# Designing an antibody Fv against an ACT domain-containing protein

The target, an ACT domain-containing protein from a Desulfobacteraceae bacterium: MKLELLDDTFTIHRLSPSAKIPDEIFGEAFFSIVKTDEELSIVCRNSLTLNSERCHQGWSCIKVSGPLELNTVGILAKLSKVLADAHISIFSISTYDTDYVLVKADKATDALSALNDAGFRFI

The starting Fv: VH: QVQLVESGGGVVQPGRSLRLSCAASGFTFSKYRMHWVRQAPGKGLEWVAVISRYGDEKYYTDSVKGRFTISRDNSKNTLYLQMNTLRAEDTAVYYCARSNTGTVLLGGSILPVWGKGTTVTVSS VL: DIQMTQSPSSLSASVGDRVTITCRASQSKVLSLNWYQQKPGKAPKLLIYAFDILHSGVPSRFSGSGSGTDFTLTISSLQPEDFATYYCQQIGLNSSTFGGGTKVEIK

This is the structural model for those sequences.
Amino acid sequence: MKLELLDDTFTIHRLSPSAKIPDEIFGEAFFSIVKTDEELSIVCRNSLTLNSERCHQGWSCIKVSGPLELNTVGILAKLSKVLADAHISIFSISTYDTDYVLVKADKATDALSALNDAGFRFI
Amino acid sequence: QVQLVESGGGVVQPGRSLRLSCAASGFTFSKYRMHWVRQAPGKGLEWVAVISRYGDEKYYTDSVKGRFTISRDNSKNTLYLQMNTLRAEDTAVYYCARSNTGTVLLGGSILPVWGKGTTVTVSS
Amino acid sequence: DIQMTQSPSSLSASVGDRVTITCRASQSKVLSLNWYQQKPGKAPKLLIYAFDILHSGVPSRFSGSGSGTDFTLTISSLQPEDFATYYCQQIGLNSSTFGGGTKVEIK
Repeated sequence: MKLELLDDTFTIHRLSPSAKIPDEIFGEAFFSIVKTDEELSIVCRNSLTLNSERCHQGWSCIKVSGPLELNTVGILAKLSKVLADAHISIFSISTYDTDYVLVKADKATDALSALNDAGFRFI
Repeated sequence: QVQLVESGGGVVQPGRSLRLSCAASGFTFSKYRMHWVRQAPGKGLEWVAVISRYGDEKYYTDSVKGRFTISRDNSKNTLYLQMNTLRAEDTAVYYCARSNTGTVLLGGSILPVWGKGTTVTVSS
Repeated sequence: DIQMTQSPSSLSASVGDRVTITCRASQSKVLSLNWYQQKPGKAPKLLIYAFDILHSGVPSRFSGSGSGTDFTLTISSLQPEDFATYYCQQIGLNSSTFGGGTKVEIK
């Protein structure tokens, strides 16, 4: 299992649960859209401007190189623990195939160092 | 038809300057970090410099810091290396290389695409 | 900086031989490792990236292995087109360095 640091930086947006999803997002190589009764949460690259109620810019994305096998357990937990022990805040995104962990861009080098020290390998 | 073509090499005296160019075609240039890697005659490969997709981050090997400047013009699909205060040890074939998608680190990338190189000879 | 010691510096082998080339890192902080092939007068060609992943179009007789500080490129059955110089490249947090190369020659 290997990790990958994506080249782009990302913004985490909060929109109203009733907000219309901008069509521009669907042309992007990586984005996340999660809707609940309480919020519409969108992650997309920094340079793509959204009209959001609040946002948090400047995130780097660490991808678990997947797909993960059915019997794989605890990978997100292990990643999260390593980063928590290094005092690095995360925003996690799970997909059918794998996990993505966002860290503040100014902490990306520290995150990679902590993960490497814990035995993770990179693409 | 992904292609990188270097130019601007030549024979120059120590202390002089030279500007290398690398023309890119067959891919979206602005989506990729670009590198210079050199190889002295009969020697191995030495990474020289990298530039981010938009030119806002640049990193160099220690032996060229302060003398070489990497730059790019995304509107012309061209990568540059300005080499000032050239020394005999800068004599090499200079390769332009494109990174692939993958871990984006300071000074390091997977390099699946290389140009054919341009020769720089620094001699008195 | 992480220094890469590549061995042997040269070797002679016959077609059909199993060939093993090693790289050793001065430190265990190698985030990723790649292998390249270079023929005389040509640009390097990527063979293997991320320690053990075969690049598209590269024959399956090439494989990569290793961990920590010790990494190996293996050619399971040497072919006439495999005579070349091989380089490893480490990718670390702050730098990328190539090994010194291994020249593979026909016996």

The site spans the target's N-terminal segment and its C-terminal helix and tail. Initially, heavy R33 and R53 form salt bridges with target loop residues D7 and D8, while light K29 and D52 pair with target D117 and K2. Light L31 and S32 hydrogen-bond to the backbone of target F122, and light F51 rests against target R121.

Every structure and change in binding here is computed, not measured. Numbering is sequential along each chain, and residues labelled heavy or light belong to the Fv. Each trial modifies the parent sequence, the best design up to that point.

## Trial 1

What heavy S52→R and L106→R produce is tighter predicted binding. Neither original residue has a lasting target contact. Heavy R52 now lies against target D7 and hydrogen-bonds to its backbone, and heavy Y54 gains a hydrogen bond to target D8, while heavy R106 stays unengaged. A long, positive side chain plausibly suits this acidic loop. Both substitutions enter the parent sequence.

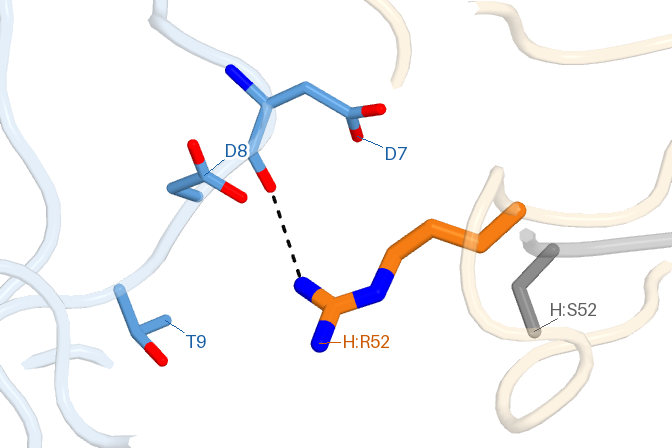
Heavy S52→R beside target D7 and D8, with the old side chain gray, the new one orange and target residues blue. The close-ups each come from a single predicted structure, whose polar contacts are dashed; the text goes by what most predictions agree on, which may be fewer bonds.

## Trial 2

The variant with heavy R53→D, T103→A and V104→E and light D52→G is predicted to bind far less avidly than the parent sequence. It cannot be placed reliably on the target, so its contacts are unknown. It removes the side chains that pair with target D8 and K2 and adds negative charge near the acidic loop, either of which could hurt. The parent sequence stands.

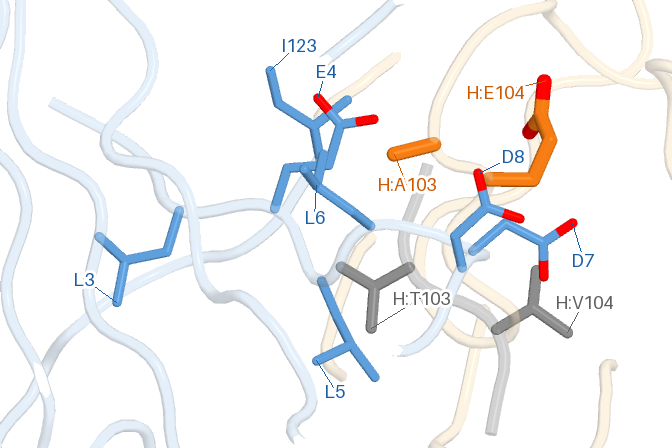
Heavy T103→A and V104→E laid onto the earlier design's pose, near target E4, L5, D7 and I123.

## Trial 3

Introduce light V30→Q and S32→M and what you get is a decline in predicted binding. Light position 30 only grazes target N116 either way. Methionine cannot reproduce the serine's hydrogen bond to the target F122 backbone, and the neighbouring light L31 loses its own backbone bond there. Light K29 also parts from target D117. These losses probably outweigh a new contact between light I53 and target K2, and neither substitution is kept.

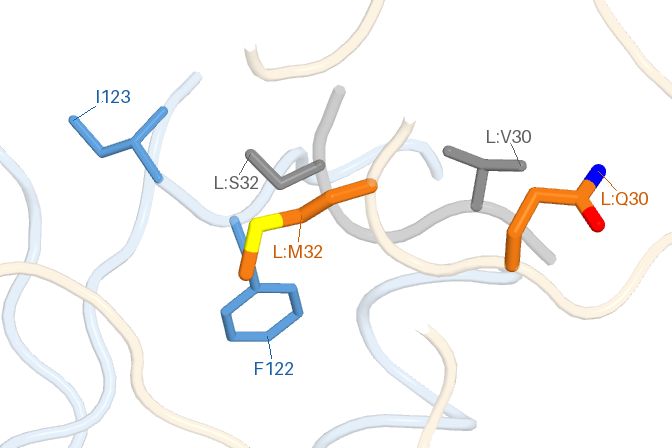
Light S32→M and V30→Q, with target F122 and I123.

## Trial 4

Following heavy Y54→H and V104→M and light S32→Y and A50→F, predicted binding is greatly reduced. No dependable pose emerges. In the parent sequence, heavy Y54 bonds to target D8, light S32 bonds to target F122, and light A50 fits against target K2 and I123. Aromatic rings may crowd the two small light-chain positions, though no single cause can be identified. The variant is dropped.

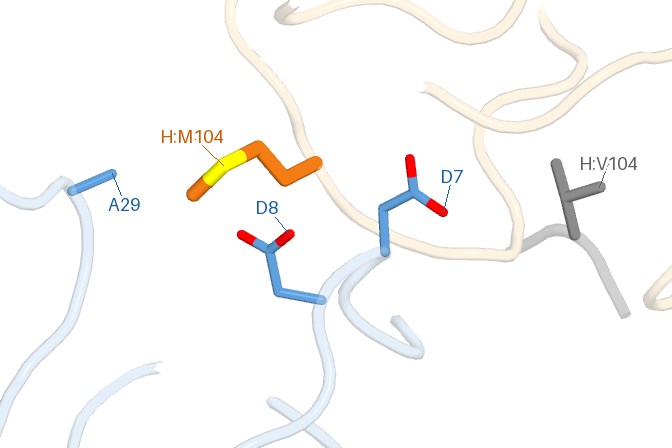
Heavy V104→M laid onto the earlier design's pose, near target D7, D8 and A29.

## Trial 5

Together, heavy R53→V and Y54→I and light S32→N and F51→L produce much weaker predicted binding. Light N32 preserves the bond to target F122, but light L51 only brushes target R121, where phenylalanine sat closely. Valine and isoleucine cannot supply the salt bridge and hydrogen bond to target D8. Losing these is a likely cause, despite a new salt bridge from heavy R52 to target D7. The parent sequence is unchanged.

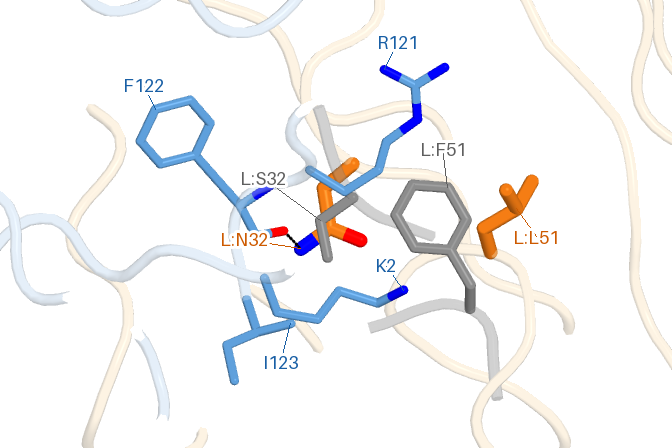
Light S32→N and F51→L, with target K2, R121, F122 and I123.

## Trial 6

The variant carrying heavy L105→Y and G108→L and light S28→N and F51→D is predicted to bind more avidly than the parent sequence. Light D51 replaces ring contact with salt bridges to target R121 and K2, a natural match for this basic patch. Heavy Y105 settles against target T109 and L112 and hydrogen-bonds to T109, where leucine had only glancing contacts. Heavy L108 makes no lasting contact.

Light N28, V30, L31 and A50 gain hydrogen bonds through their backbones, while light K29 and G66 lose their polar contacts. The credit cannot be divided, and all four substitutions carry forward.

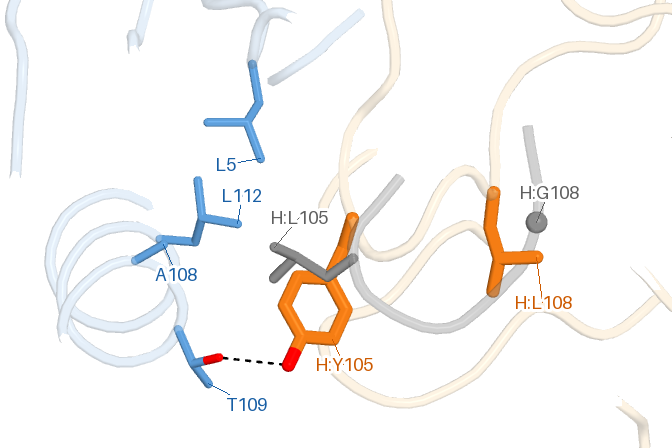
Heavy L105→Y and G108→L, with target L5, T109 and L112.

## Trial 7

Introduce heavy S109→I and I110→T and what you get is essentially no shift in predicted binding. Neither position engages the target before or after, which may explain the tolerance. Heavy R33 and Y54 lose some close contact with target D7 and D8 at little apparent cost. The parent sequence is retained.

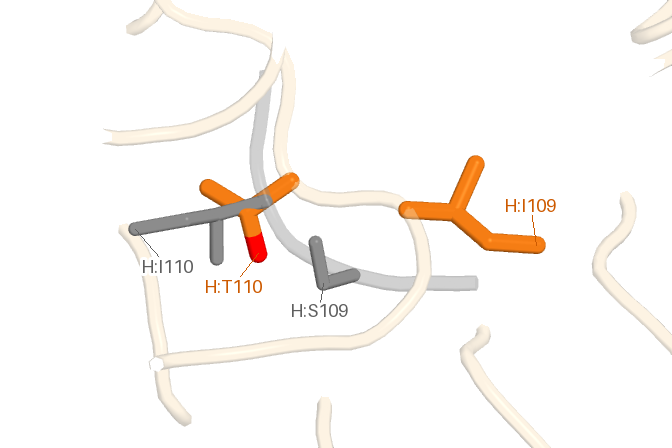
Heavy I110→T and S109→I, with no target residue near enough to draw.

## Trial 8

Following heavy V104→Y and light I53→L, predicted binding is about the same. Heavy position 104 trades contact with target I123 for contact with D7, while light position 53 eases away from target K2. The exchange appears roughly even, and neither substitution is adopted.

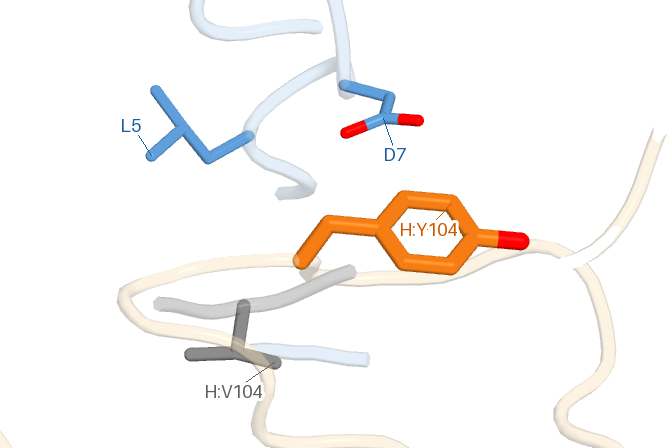
Heavy V104→Y near target L5 and D7, with the old binder laid onto the new pose.

## Trial 9

What heavy R33→K, R52→L and R53→K and light L93→F produce is weaker predicted binding. Heavy K33 keeps the salt bridge to target D7, and light F93 adds target T109 to its helix contacts. Target D8, however, loses its salt bridges from heavy positions 52 and 53 and its hydrogen bond from heavy Y54. That probably outweighs any relief from removing heavy R53 from beside the like-charged target R45. The variant is set aside.

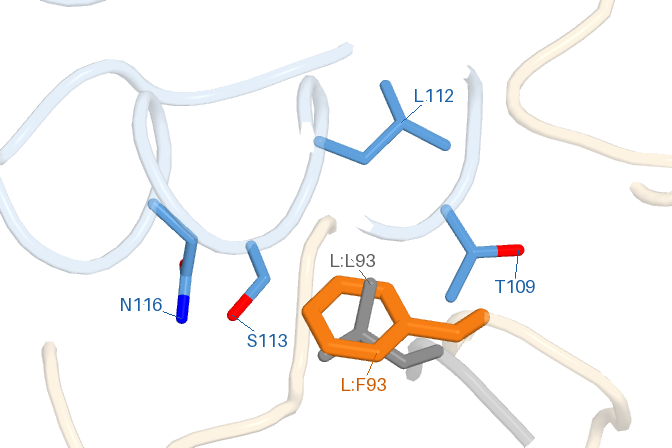
Light L93→F beside target T109, L112 and S113.

## Trial 10

The variant with heavy K31→D, N100→K and V104→P and light I91→V is expected to bind more avidly than the parent sequence. Of these positions, only heavy 104 touches the target. Valine lay against target I123, whereas proline meets target A29 and forms a backbone-to-backbone hydrogen bond with D7.

Heavy Y105 shifts from the target helix to strand residues E4 and L6, and heavy R52 gains a salt bridge to target D7. Proline's rigidity may favor this arrangement, but its effect is not isolated. All four substitutions join the parent sequence.

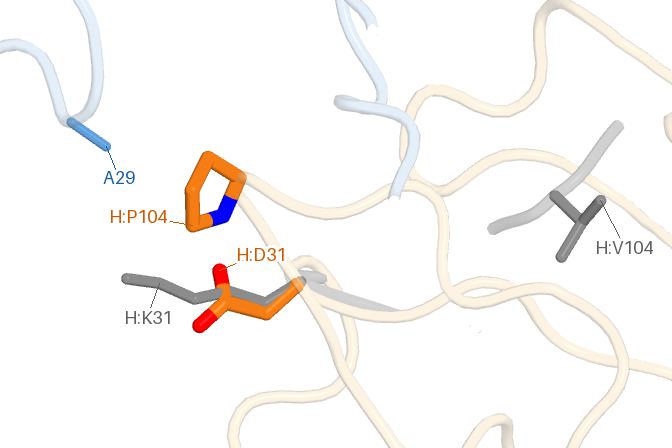
Heavy V104→P and K31→D, with target A29 and the old binder laid onto the new pose.

## Trial 11

Introduce heavy R52→N and Y105→T and light N28→S and D51→Y and what you get is a steep decline in predicted binding. The shorter heavy N52 loses the arginine's bonds to target D7 and D8. Heavy T105 still touches target E4 but gives up the tyrosine's contact with L6 and hydrogen bond to K63. Light S28 lets go of target N116. Light Y51 bonds to that residue instead, but forfeits the salt bridge to target R121. The damage is probably shared, and nothing is kept.

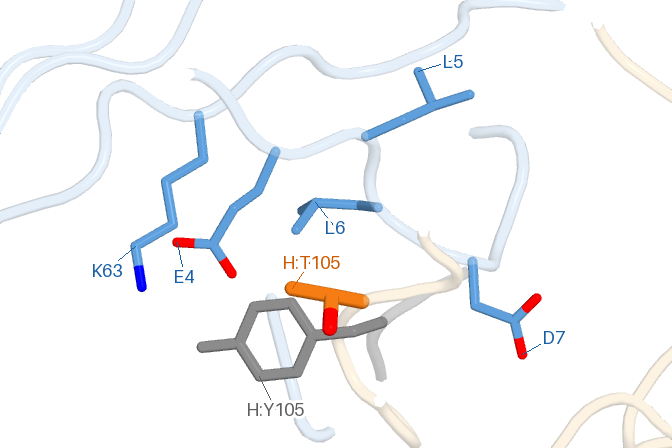
Heavy Y105→T beside target E4, L6 and K63.

## Trial 12

Following heavy R106→V and light N28→R, K29→H and D51→Y, predicted binding is sharply reduced. Heavy R106 in the parent sequence lies against target L5 and D7 and bonds backbone to backbone with L5, and valine preserves all this. Light R28 trades hydrogen bonds to target N116 for a salt bridge to D117, while light position 29 stays peripheral.

Light Y51 again lacks the salt bridge to target R121, and heavy R33, R52 and Y54 lose bonds to the acidic loop. Either loss could explain the result. The parent sequence stands.

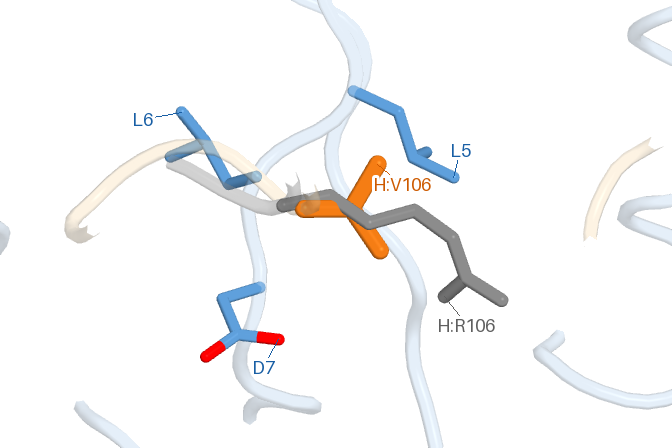
Heavy R106→V beside target L5, L6 and D7.

## Trial 13

Heavy R106→A and I110→L with light Y49→E and D52→H produce much weaker predicted binding. Alanine also keeps the contacts of heavy position 106, suggesting they depend little on its side chain. Target I123, however, loses its nonpolar neighbours at heavy 108 and 110 and light 49, and light H52 does not sustain the salt bridge to target K2. These losses seem the likelier causes, and the variant is dropped.

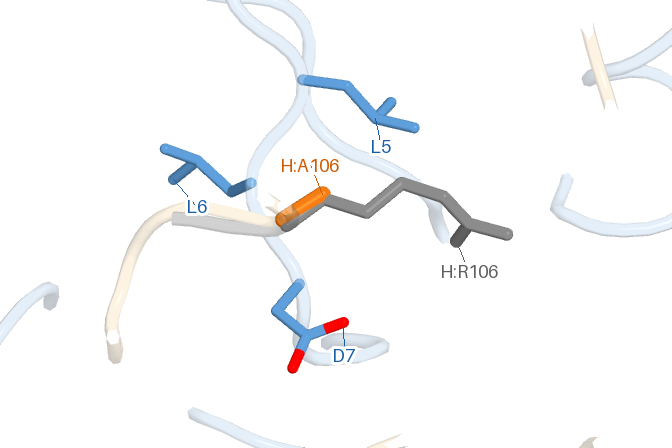
Heavy R106→A beside target L5, L6 and D7.

## Trial 14

The heavy I110→L and light D52→R variant is expected to bind far less avidly than the parent sequence. The charge reversal removes the salt bridge to target K2 and puts a positive group near target R121. Heavy positions 108 and 110 again lose target I123, so repulsion and poorer nonpolar contact may both contribute. Neither substitution is kept.

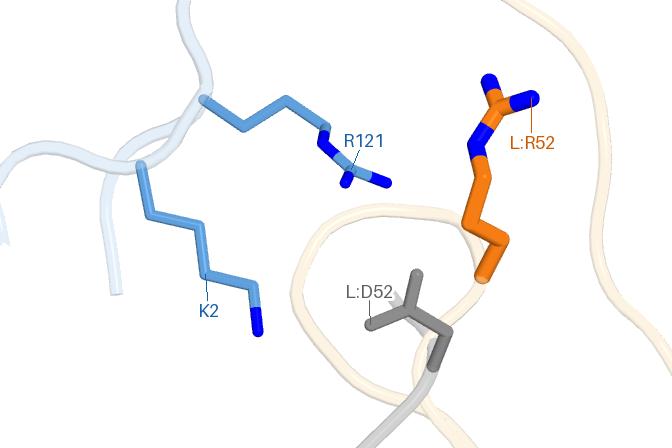
Light D52→R near target K2 and R121.

## The resulting design

The best design comes from trial 10 and is predicted to bind far better than the start, with a confidently modelled interface. It carries heavy K31→D, S52→R, N100→K, V104→P, L105→Y, L106→R and G108→L, and light S28→N, F51→D and I91→V.

Its sequence: VH: QVQLVESGGGVVQPGRSLRLSCAASGFTFSDYRMHWVRQAPGKGLEWVAVIRRYGDEKYYTDSVKGRFTISRDNSKNTLYLQMNTLRAEDTAVYYCARSKTGTPYRGLSILPVWGKGTTVTVSS VL: DIQMTQSPSSLSASVGDRVTITCRASQNKVLSLNWYQQKPGKAPKLLIYADDILHSGVPSRFSGSGSGTDFTLTISSLQPEDFATYYCQQVGLNSSTFGGGTKVEIK

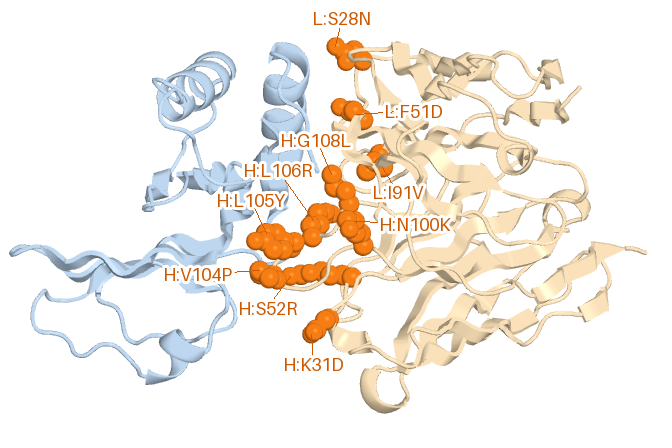
The whole final complex, with the target pale blue, the binder pale orange and side chains that differ from the start as orange spheres.

## What the target wants

The predictions favor matching charge at both ends of the site. Target D7 and D8 suit positive side chains at heavy 33 and 52 and a hydrogen-bonding tyrosine at heavy 54. Target R121 and K2 suit aspartates at light 51 and 52.

They also favor backbone pairing of heavy P104 and position 106 with target D7 and L5, with heavy Y105 reaching target E4, L6 and K63. Heavy L108 and I110 and light Y49 and A50 give target I123 a nonpolar surround. Light L31 and L93 cover the target helix, while light N28 and a small hydrogen-bond donor at light 32 hold target N116 and F122.

Since the substitutions come in groups, these preferences are inferences. The predictions argue against stripping target D8 of its partners, replacing either light-chain aspartate, uncovering target I123, or putting bulky side chains at light 32 and 50.